Engineer: Our starting design is a nanobody against a bacteriocin immunity protein from Lactobacillaceae.

The target is: MSTQSQITQTQVLDAISRAALMLERQDAAQSGLQLLLNEFRRSLLQTSGQAATTVLYHGKIKSYLLQHPSNYPDSVAALSSLLDHFVAAQ

The starting nanobody is: QLQLVESGGGLVQAGGSMRLSCAASGFISNAVLGWHRQAPGKQRELVAKIYQGTAVYDDSVKGRFTISRDNTKNTVYLQMNSLKVEDTAVYYCAAERFENGDLKEYWGQGTQVTVSS

The predicted pose of the binder on its target:
Amino acid sequence: MSTQSQITQTQVLDAISRAALMLERQDAAQSGLQLLLNEFRRSLLQTSGQAATTVLYHGKIKSYLLQHPSNYPDSVAALSSLLDHFVAAQ
Amino acid sequence: QLQLVESGGGLVQAGGSMRLSCAASGFISNAVLGWHRQAPGKQRELVAKIYQGTAVYDDSVKGRFTISRDNTKNTVYLQMNSLKVEDTAVYYCAAERFENGDLKEYWGQGTQVTVSS
């Protein structure tokens, strides 16, 4: 069996916060992403099903980014990469 | 409740340097800290912001301004080099953080920076 790095809920919450807090609020695409990320953060704090919630929002975020191109800060790509690794390990 | 107080503004010649400071009344390690400015007759605009070790700058100041912070002193700084007349504005310190699931903003009262030719 192969071993994999485990991504913690704390790491996911921190990545969400870093991405959401660095968005440009006057940009329409980034404002919409901020609302989605706030929802993701709230859902993780309210659920015992954190892995399922993370998989769901990973899909929502990827779909959103494809539909709403913008000059997103690097923290958005970092979140997307972290979530890719999280989902791959499930 | 977080209070922010700016200092270090004043009059400076074009090409000169100036350092702004912003003292926070409490813990800032979990906040985005930033500087905004408002020139006469213009909308307030982001100058720079920093979260942990990551900083973002407006294109007009990139390479000339540096934002930094000292969490042990609850202070954020803006080092401004190669100042231009168009940098003349009131500069505001800002903090944003999540509090119990809500995003909260805090603003200082501002400090005037005047760049003369």
């Amino acid at each position: 069996m192969s071993t994999q790095s485990q991504i913690t809920q704390t790491q996911v919450l921190d990545a969400i916060s870093r991405a959401a807090l660095m968005l440009e609020r006057q940009d329409a695409a980034q404002s919409g992403l901020q609302l989605l990320l706030n929802e993701f953060r709230r859902s993780l704090l309210q659920t015992s099903g954190q892995a399922a919630t993370t998989v769901l929002y990973h899909g929502k975020i990827k779909s959103y980014l494809l539909q709403h191109p913008s000059n997103y800060p690097d923290s958005v790509a970092a979140l997307s990469s972290l979530l890719d690794h999280f989902v791959a390990a499930q | 409740q977080l209070q922010l107080v700016e200092s270090g503004g004043g009059l400076v010649q074009a090409g000169g340097s100036m350092r702004l400071s912003c003292a926070a009344s409490g813990f800032i390690s979990n906040a985005v800290l930033g500087w905004h400015r408002q020139a006469p007759g213009k909308q307030r605009e982001l100058v720079a912001k920093i979260y942990q070790g990551t900083a973002v700058y407006d294109d007009s100041v990139k390479g000339r301004f540096t934002i930094s912070r000292d969490n042990t002193k609850n202070t954020v700084y803006l080092q401004m080099n190669s100042l231009k007349v168009e940098d003349t504005a009131v500069y505001y310190c800002a903090a944003e953080r999540f509090e119990n699931g809500d995003l909260k903003e805090y603003w200082g009262q501002g400090t005037q920076v005047t760049v003369s030719s």

How does it sit?

Analyst: The prediction cannot place it on the target with confidence. All structures and outcomes here are computed, and no binding has been measured. Numbering runs sequentially along each chain, without an antibody scheme. Each step edits the template, meaning the best nanobody so far.

Engineer: The first step is Y51E, in CDR2. What happens?

Analyst: Without a settled pose, Tyr51 has no known partners. The edit is expected to hurt. Glu51 cannot be placed either, so contacts offer no explanation.

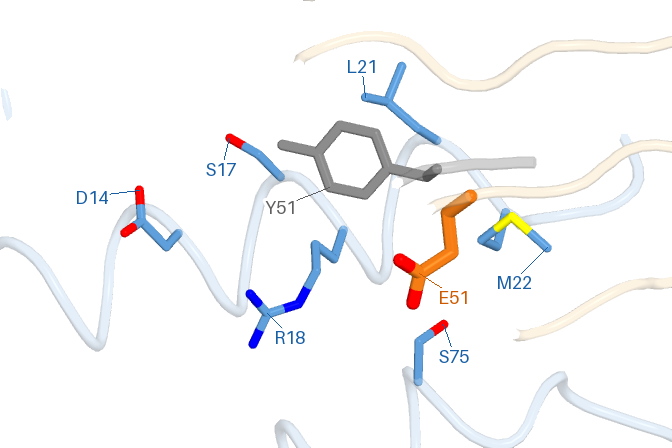
Y51E, with the old side chain gray, the new one orange, and target residues including Arg18, Leu21 and Met22 blue. The close-ups each come from a single predicted structure, whose polar contacts are dashed; some don't hold up in repeat predictions, and the text doesn't count them.

Engineer: And F98T, in CDR3?

Analyst: Phe98's contacts are likewise unknown. Predicted affinity decreases, and the pose stays too uncertain to say why.

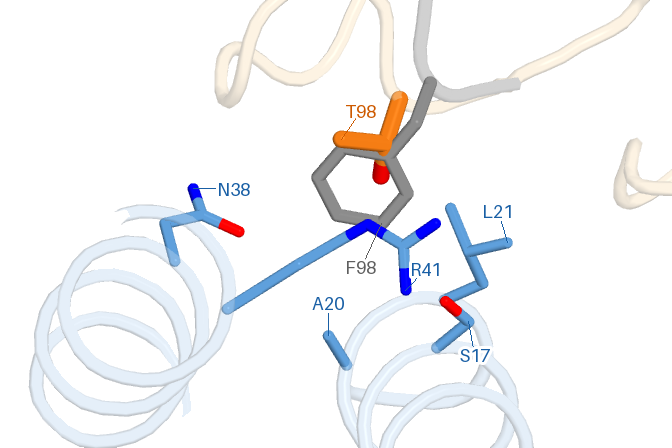
F98T with target Ser17, Ala20, Leu21, Asn38 and Arg41.

Engineer: What about L103F/E105Q, in the same loop?

Analyst: Neither Leu103 nor Glu105 has an assignable partner. The pair is inferior by the score. The nanobody remains unplaced, and the added bulk cannot be separated from the lost charge.

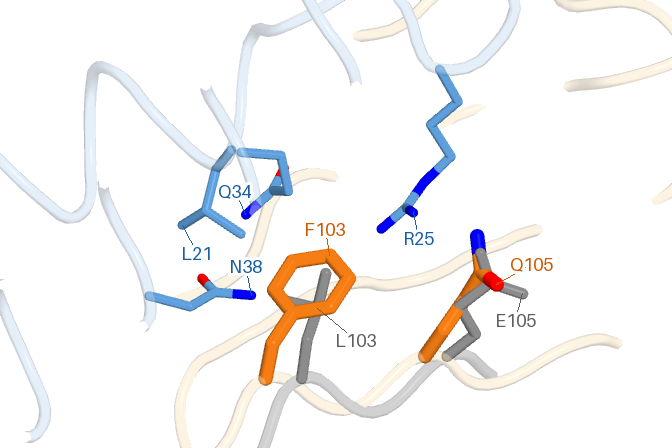
L103F/E105Q with target Leu21, Arg25, Gln34 and Asn38.

Engineer: How does Q52E, in CDR2, fare?

Analyst: What Gln52 touches is unclear. Predicted affinity is about unchanged, with still no reliable pose, so the template stays.

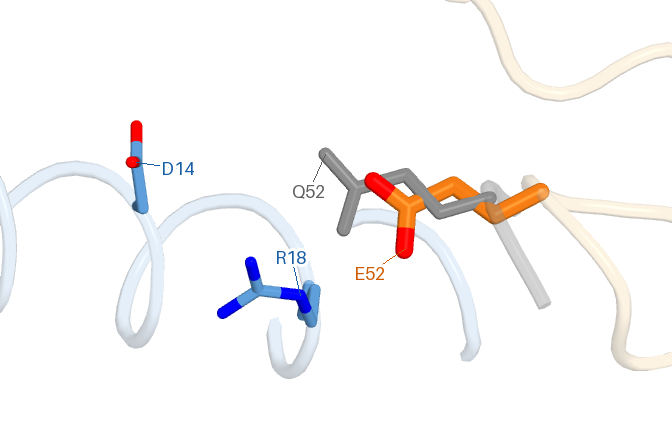
Q52E beside target Asp14 and Arg18.

Engineer: What does Y51H/E105D do?

Analyst: It shrinks Tyr51 and Glu105, whose partners are unresolved, and is expected to hurt. No trustworthy interface emerges to show which edit matters.

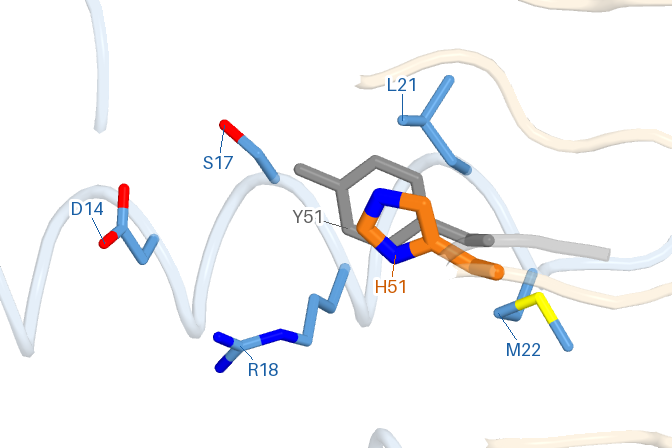
Y51H near target Arg18, Leu21 and Met22.

Engineer: And Y51W/E96Q?

Analyst: This enlarges Tyr51 and neutralizes Glu96 in CDR3, both without defined contacts. Predicted affinity decreases, for reasons the uncertain pose cannot reveal.

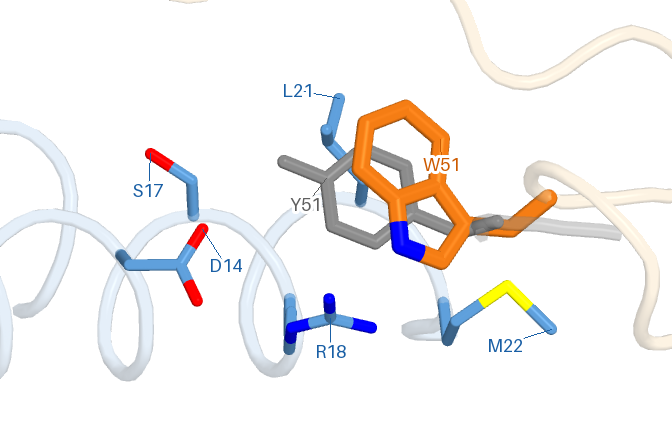
Y51W near target Arg18, Leu21 and Met22.

Engineer: What about V32A, in CDR1?

Analyst: Val32 has no established contacts. Predicted affinity increases greatly, and this becomes the template. The nanobody now takes a definite pose, with Ala32 against target Leu21. Branched valine may have been too bulky to let the surfaces meet.

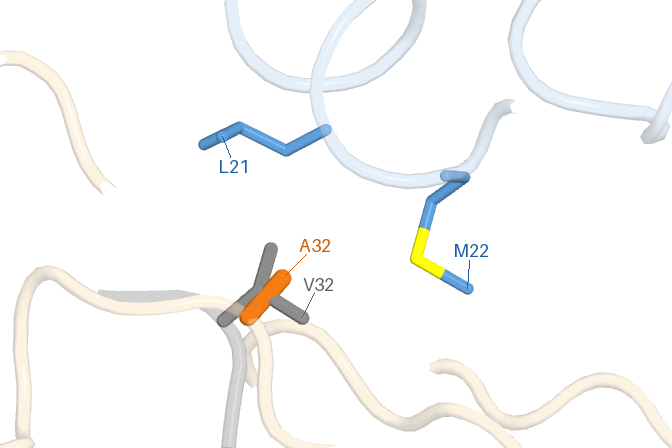
V32A beside target Leu21 and Met22.

Engineer: On that template, what does V56K/G101L do?

Analyst: Val56 in CDR2 rests on target Met22, while Gly101 in CDR3 only grazes target Asn38, Arg41 and Arg42. The pair is far superior by the score, and both edits carry forward. Lys56 lies against target Met22 and Glu24, hydrogen bonding to the former's backbone and forming a salt bridge with the latter. Leu101 covers target Arg42, Leu45 and Gln46, and binder Asn100 gains a backbone hydrogen bond to target Arg41. The added packing, the new polar contacts or both could be responsible.

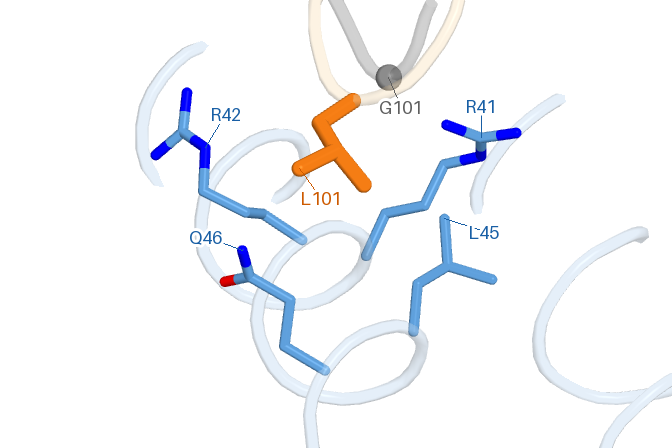
G101L with target Arg41, Arg42, Leu45 and Gln46.

Engineer: And K56L?

Analyst: Lys56 holds target Met22 and Glu24 as just described. Predicted affinity hardly moves, and the template keeps lysine. Leu56 retains only the packing against target Met22, suggesting that the polar contacts add little net benefit, or that leucine's hydrophobicity compensates.

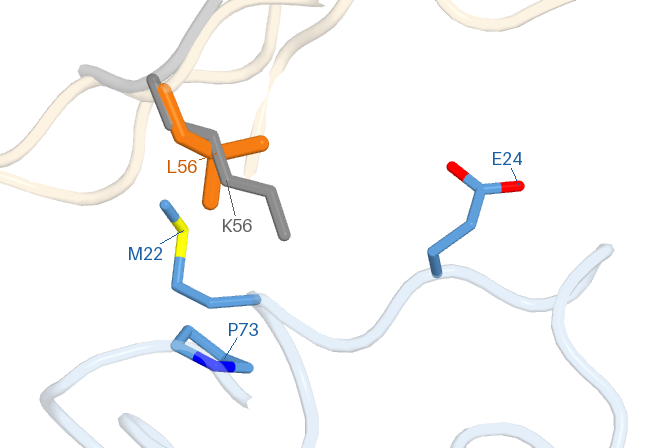
K56L near target Met22, Glu24 and Pro73.

Engineer: How about K49N/L103W?

Analyst: Lys49 in CDR2 hydrogen bonds to the backbone of target Leu21 and Leu23 and leans on Met22. Binder Leu103 touches target Gln34 and makes a backbone hydrogen bond to target Asn38. The pair is expected to hurt badly. The pose becomes unreliable; asparagine may be too short to reach, or tryptophan too large to fit.

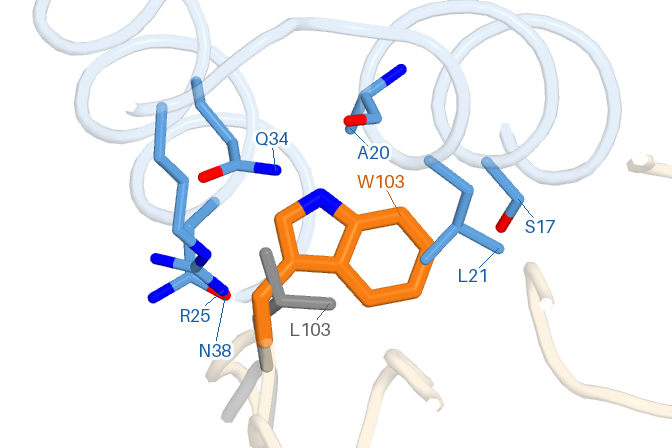
L103W, laid onto the earlier design's pose, near target Leu21, Arg25, Gln34 and Asn38.

Engineer: What happens with F98V?

Analyst: Phe98 nestles among target Ser17, Ala20, Leu21, Asn38 and Arg41. Predicted affinity decreases sharply. The nanobody loses its defined placement, probably because valine cannot span the helical surface that the ring covers.

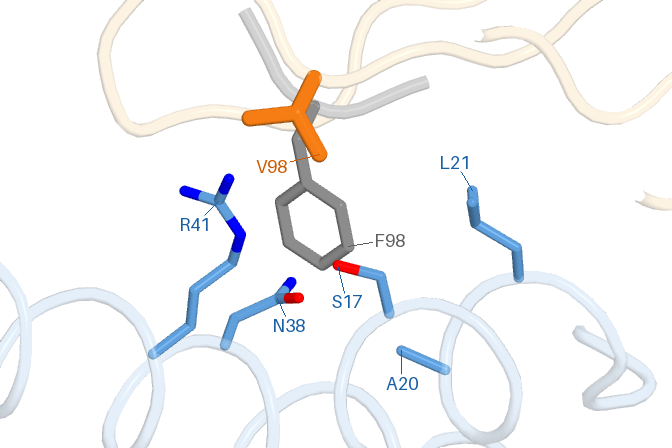
F98V with target Ser17, Ala20, Leu21, Asn38 and Arg41.

Engineer: And N30D, in CDR1?

Analyst: Asn30 makes no lasting contact with the target. The variant is about level by the score and is not kept. Asp30 has no consistent partner either, which likely explains why the charge matters little.

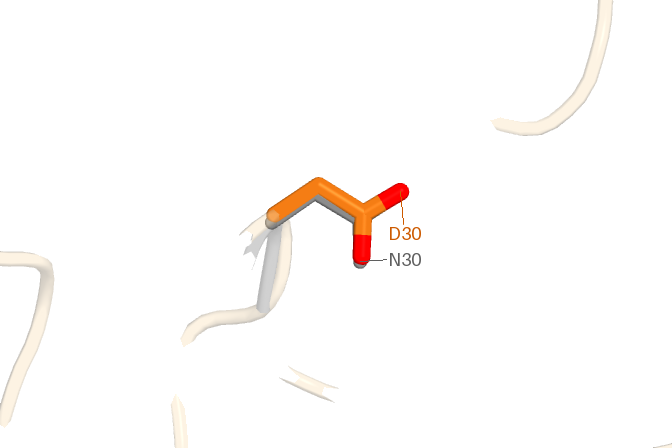
N30D, with no target residue close enough to draw.

Engineer: What about F98R?

Analyst: Phe98 occupies that patch between target Leu21 and Arg41. Arginine is far inferior by the score. Arg98 hydrogen bonds to target Ser17 and Asn38 but presses against the similarly charged target Arg41, to which binder Asn100 loses its backbone bond. The new bonds apparently cannot repay the repulsion and lost hydrophobic packing.

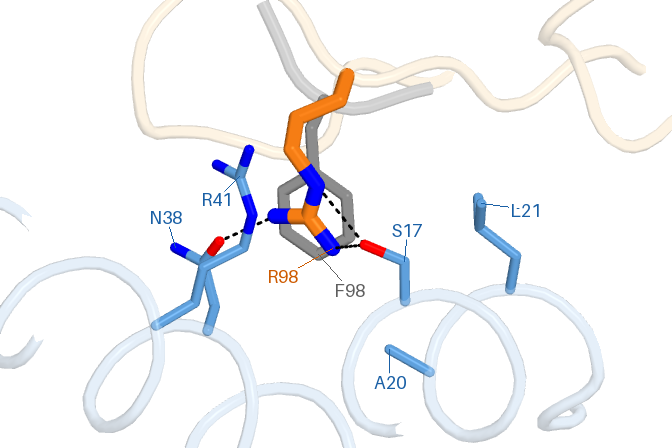
F98R among target Ser17, Leu21, Asn38 and Arg41.

Engineer: How does E96L fare?

Analyst: Glu96 has a salt bridge with target Arg25 and a hydrogen bond to target Gln34. The edit is expected to help and joins the template. Leu96 settles against target Leu21, and binder Lys49 gains a salt bridge with target Glu24. Covering a hydrophobic side chain may be worth more than glutamate's polar contacts, since a charged group pays to shed its water.

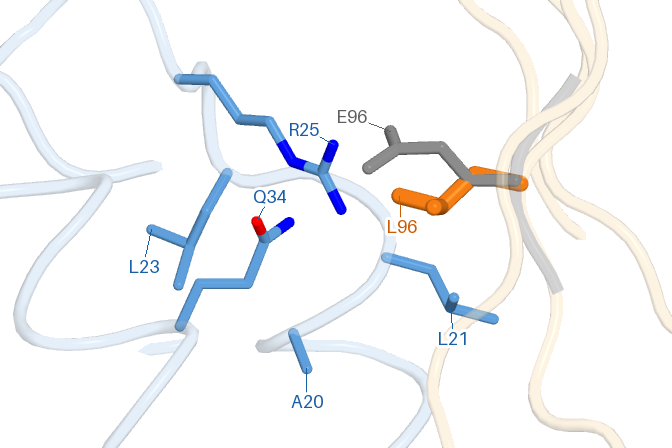
E96L with target Leu21, Arg25 and Gln34.

Engineer: And K56L/L103N?

Analyst: Lys56 still engages target Met22 and Glu24, and binder Leu103 rests on target Gln34. Predicted affinity decreases. Leu56 touches only target Met22, Asn103 hydrogen bonds to target Asn38, and binder Lys49 loses its salt bridge. Because K56L alone was neutral, lost packing at 103 is the likelier cause, though that comparison used an earlier template.

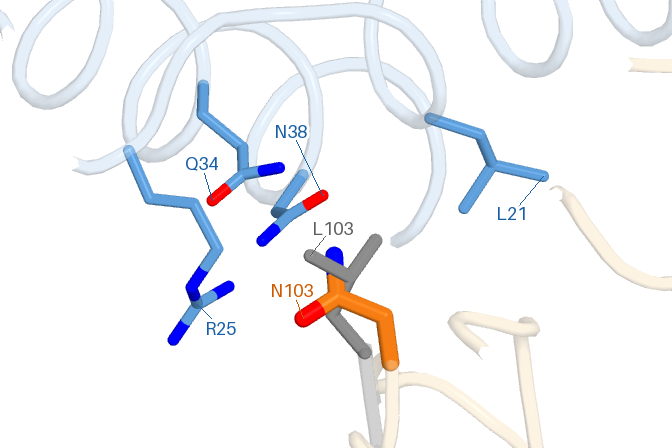
L103N near target Arg25, Gln34 and Asn38.

Engineer: What does A32F/K56V do?

Analyst: Ala32 sits on target Leu21, and Lys56 on target Met22 and Glu24. The result is far inferior by the score. Phe32 contacts target Leu21 and Met22, while Val56 merely brushes that methionine. Binder Lys49 trades its bonds to the backbone of target Leu21 and Leu23 for one to Met22's backbone, and framework Leu46 leaves target Glu24. The large ring may wedge the interface out of position, consistent with V32A, but neither edit is isolated.

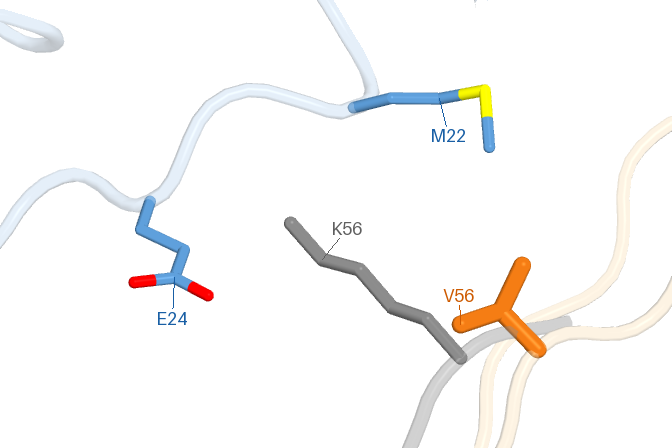
K56V beside target Met22 and Glu24.

Engineer: And F98S?

Analyst: Phe98 again starts against target Ser17, Ala20, Leu21, Asn38 and Arg41. Serine is expected to hurt greatly. It scarcely reaches target Ser17 and Arg41, and binder Asn100 loses its backbone bond. A small polar group probably leaves this patch uncovered and the loop poorly supported.

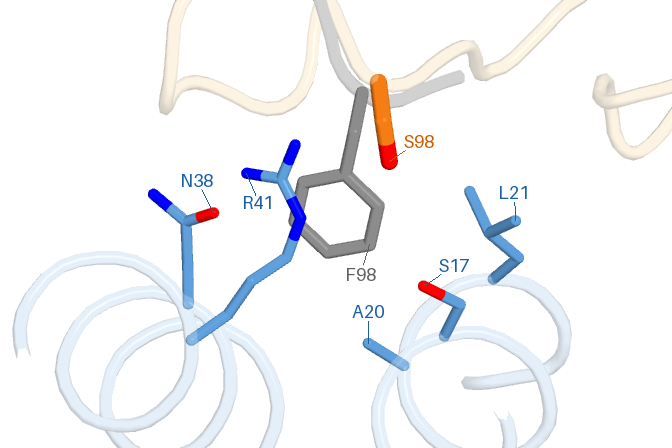
F98S among target Ser17, Ala20, Leu21 and Arg41.

Engineer: What about Q52H?

Analyst: Gln52 hydrogen bonds to target Arg18. Predicted affinity holds roughly steady, so glutamine stays. His52 lies against the same arginine, perhaps exchanging one modest contact for another.

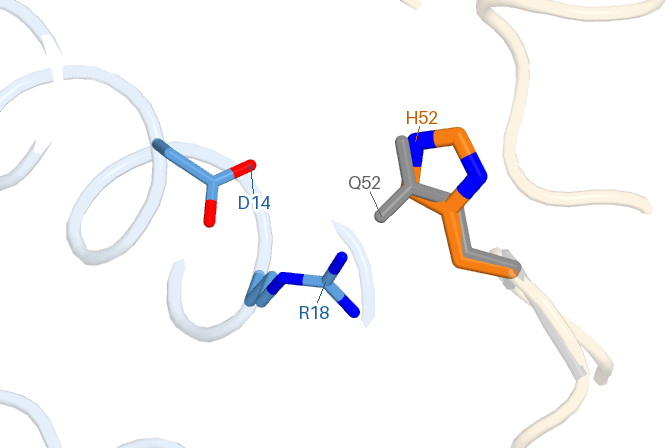
Q52H beside target Asp14 and Arg18.

Engineer: How does K49L/Q52W fare?

Analyst: Lys49 bonds to the backbone of target Leu21 and Leu23, touches Met22 and pairs with Glu24; binder Gln52 bonds to target Arg18. The variant is inferior by the score. Only packing remains, Leu49 on target Met22 and Trp52 on target Arg18, and binder Leu46 loses contact with target Glu24. Losing lysine's polar network is a plausible cause, although tryptophan may contribute.

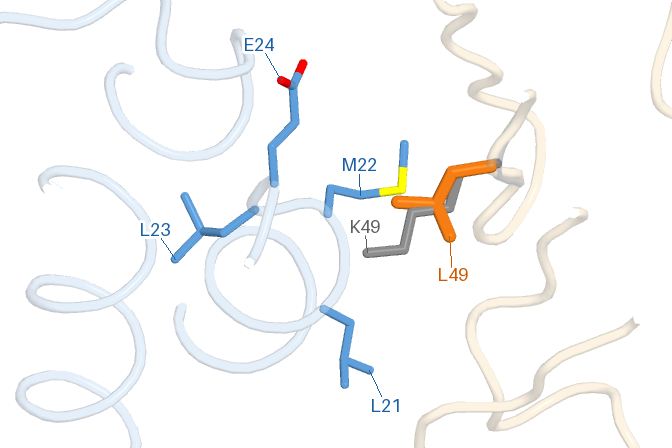
K49L with target Leu21, Met22, Leu23 and Glu24.

Engineer: Which design comes out best overall?

Analyst: The one carrying V32A/V56K/E96L/G101L. It is far superior to the start by the score, and its interface is predicted with confidence.

Its sequence is: QLQLVESGGGLVQAGGSMRLSCAASGFISNAALGWHRQAPGKQRELVAKIYQGTAKYDDSVKGRFTISRDNTKNTVYLQMNSLKVEDTAVYYCAALRFENLDLKEYWGQGTQVTVSS

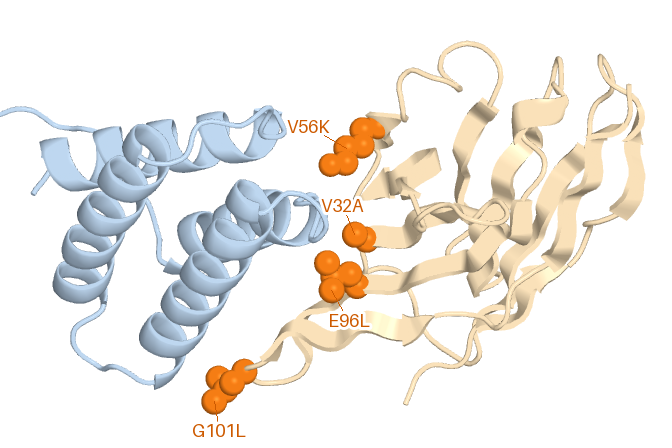
The whole final complex, with the target pale blue, the binder pale orange and side chains that differ from the start as orange spheres.

Engineer: So what does this target want from a binder?

Analyst: The predictions favor close hydrophobic packing around target Leu21, supplied by a small Ala32, an aliphatic Leu96 and the rings of Tyr51 and Phe98. Every replacement tried for either ring fares worse, although Tyr51 was varied only before a pose emerged. Binder Leu101 extends the packing to target Arg42, Leu45 and Gln46, and binder Leu103 covers target Gln34.

Around that core, the modelled charges are complementary. Binder Lys49 reaches the target backbone and Glu24, while binder Asp102 and Glu105 pair with target Arg42 and Arg25, respectively, though no step isolates these contributions. Binder position 56 accepts lysine or leucine, and 52 accepts glutamine or histidine.

The predictions argue against small or positively charged side chains at 98 and, less directly, against bulk at 32 or replacing Lys49 or Leu103. At 96 and 98, they favor well-fitted hydrophobic contact over extra polar bonds.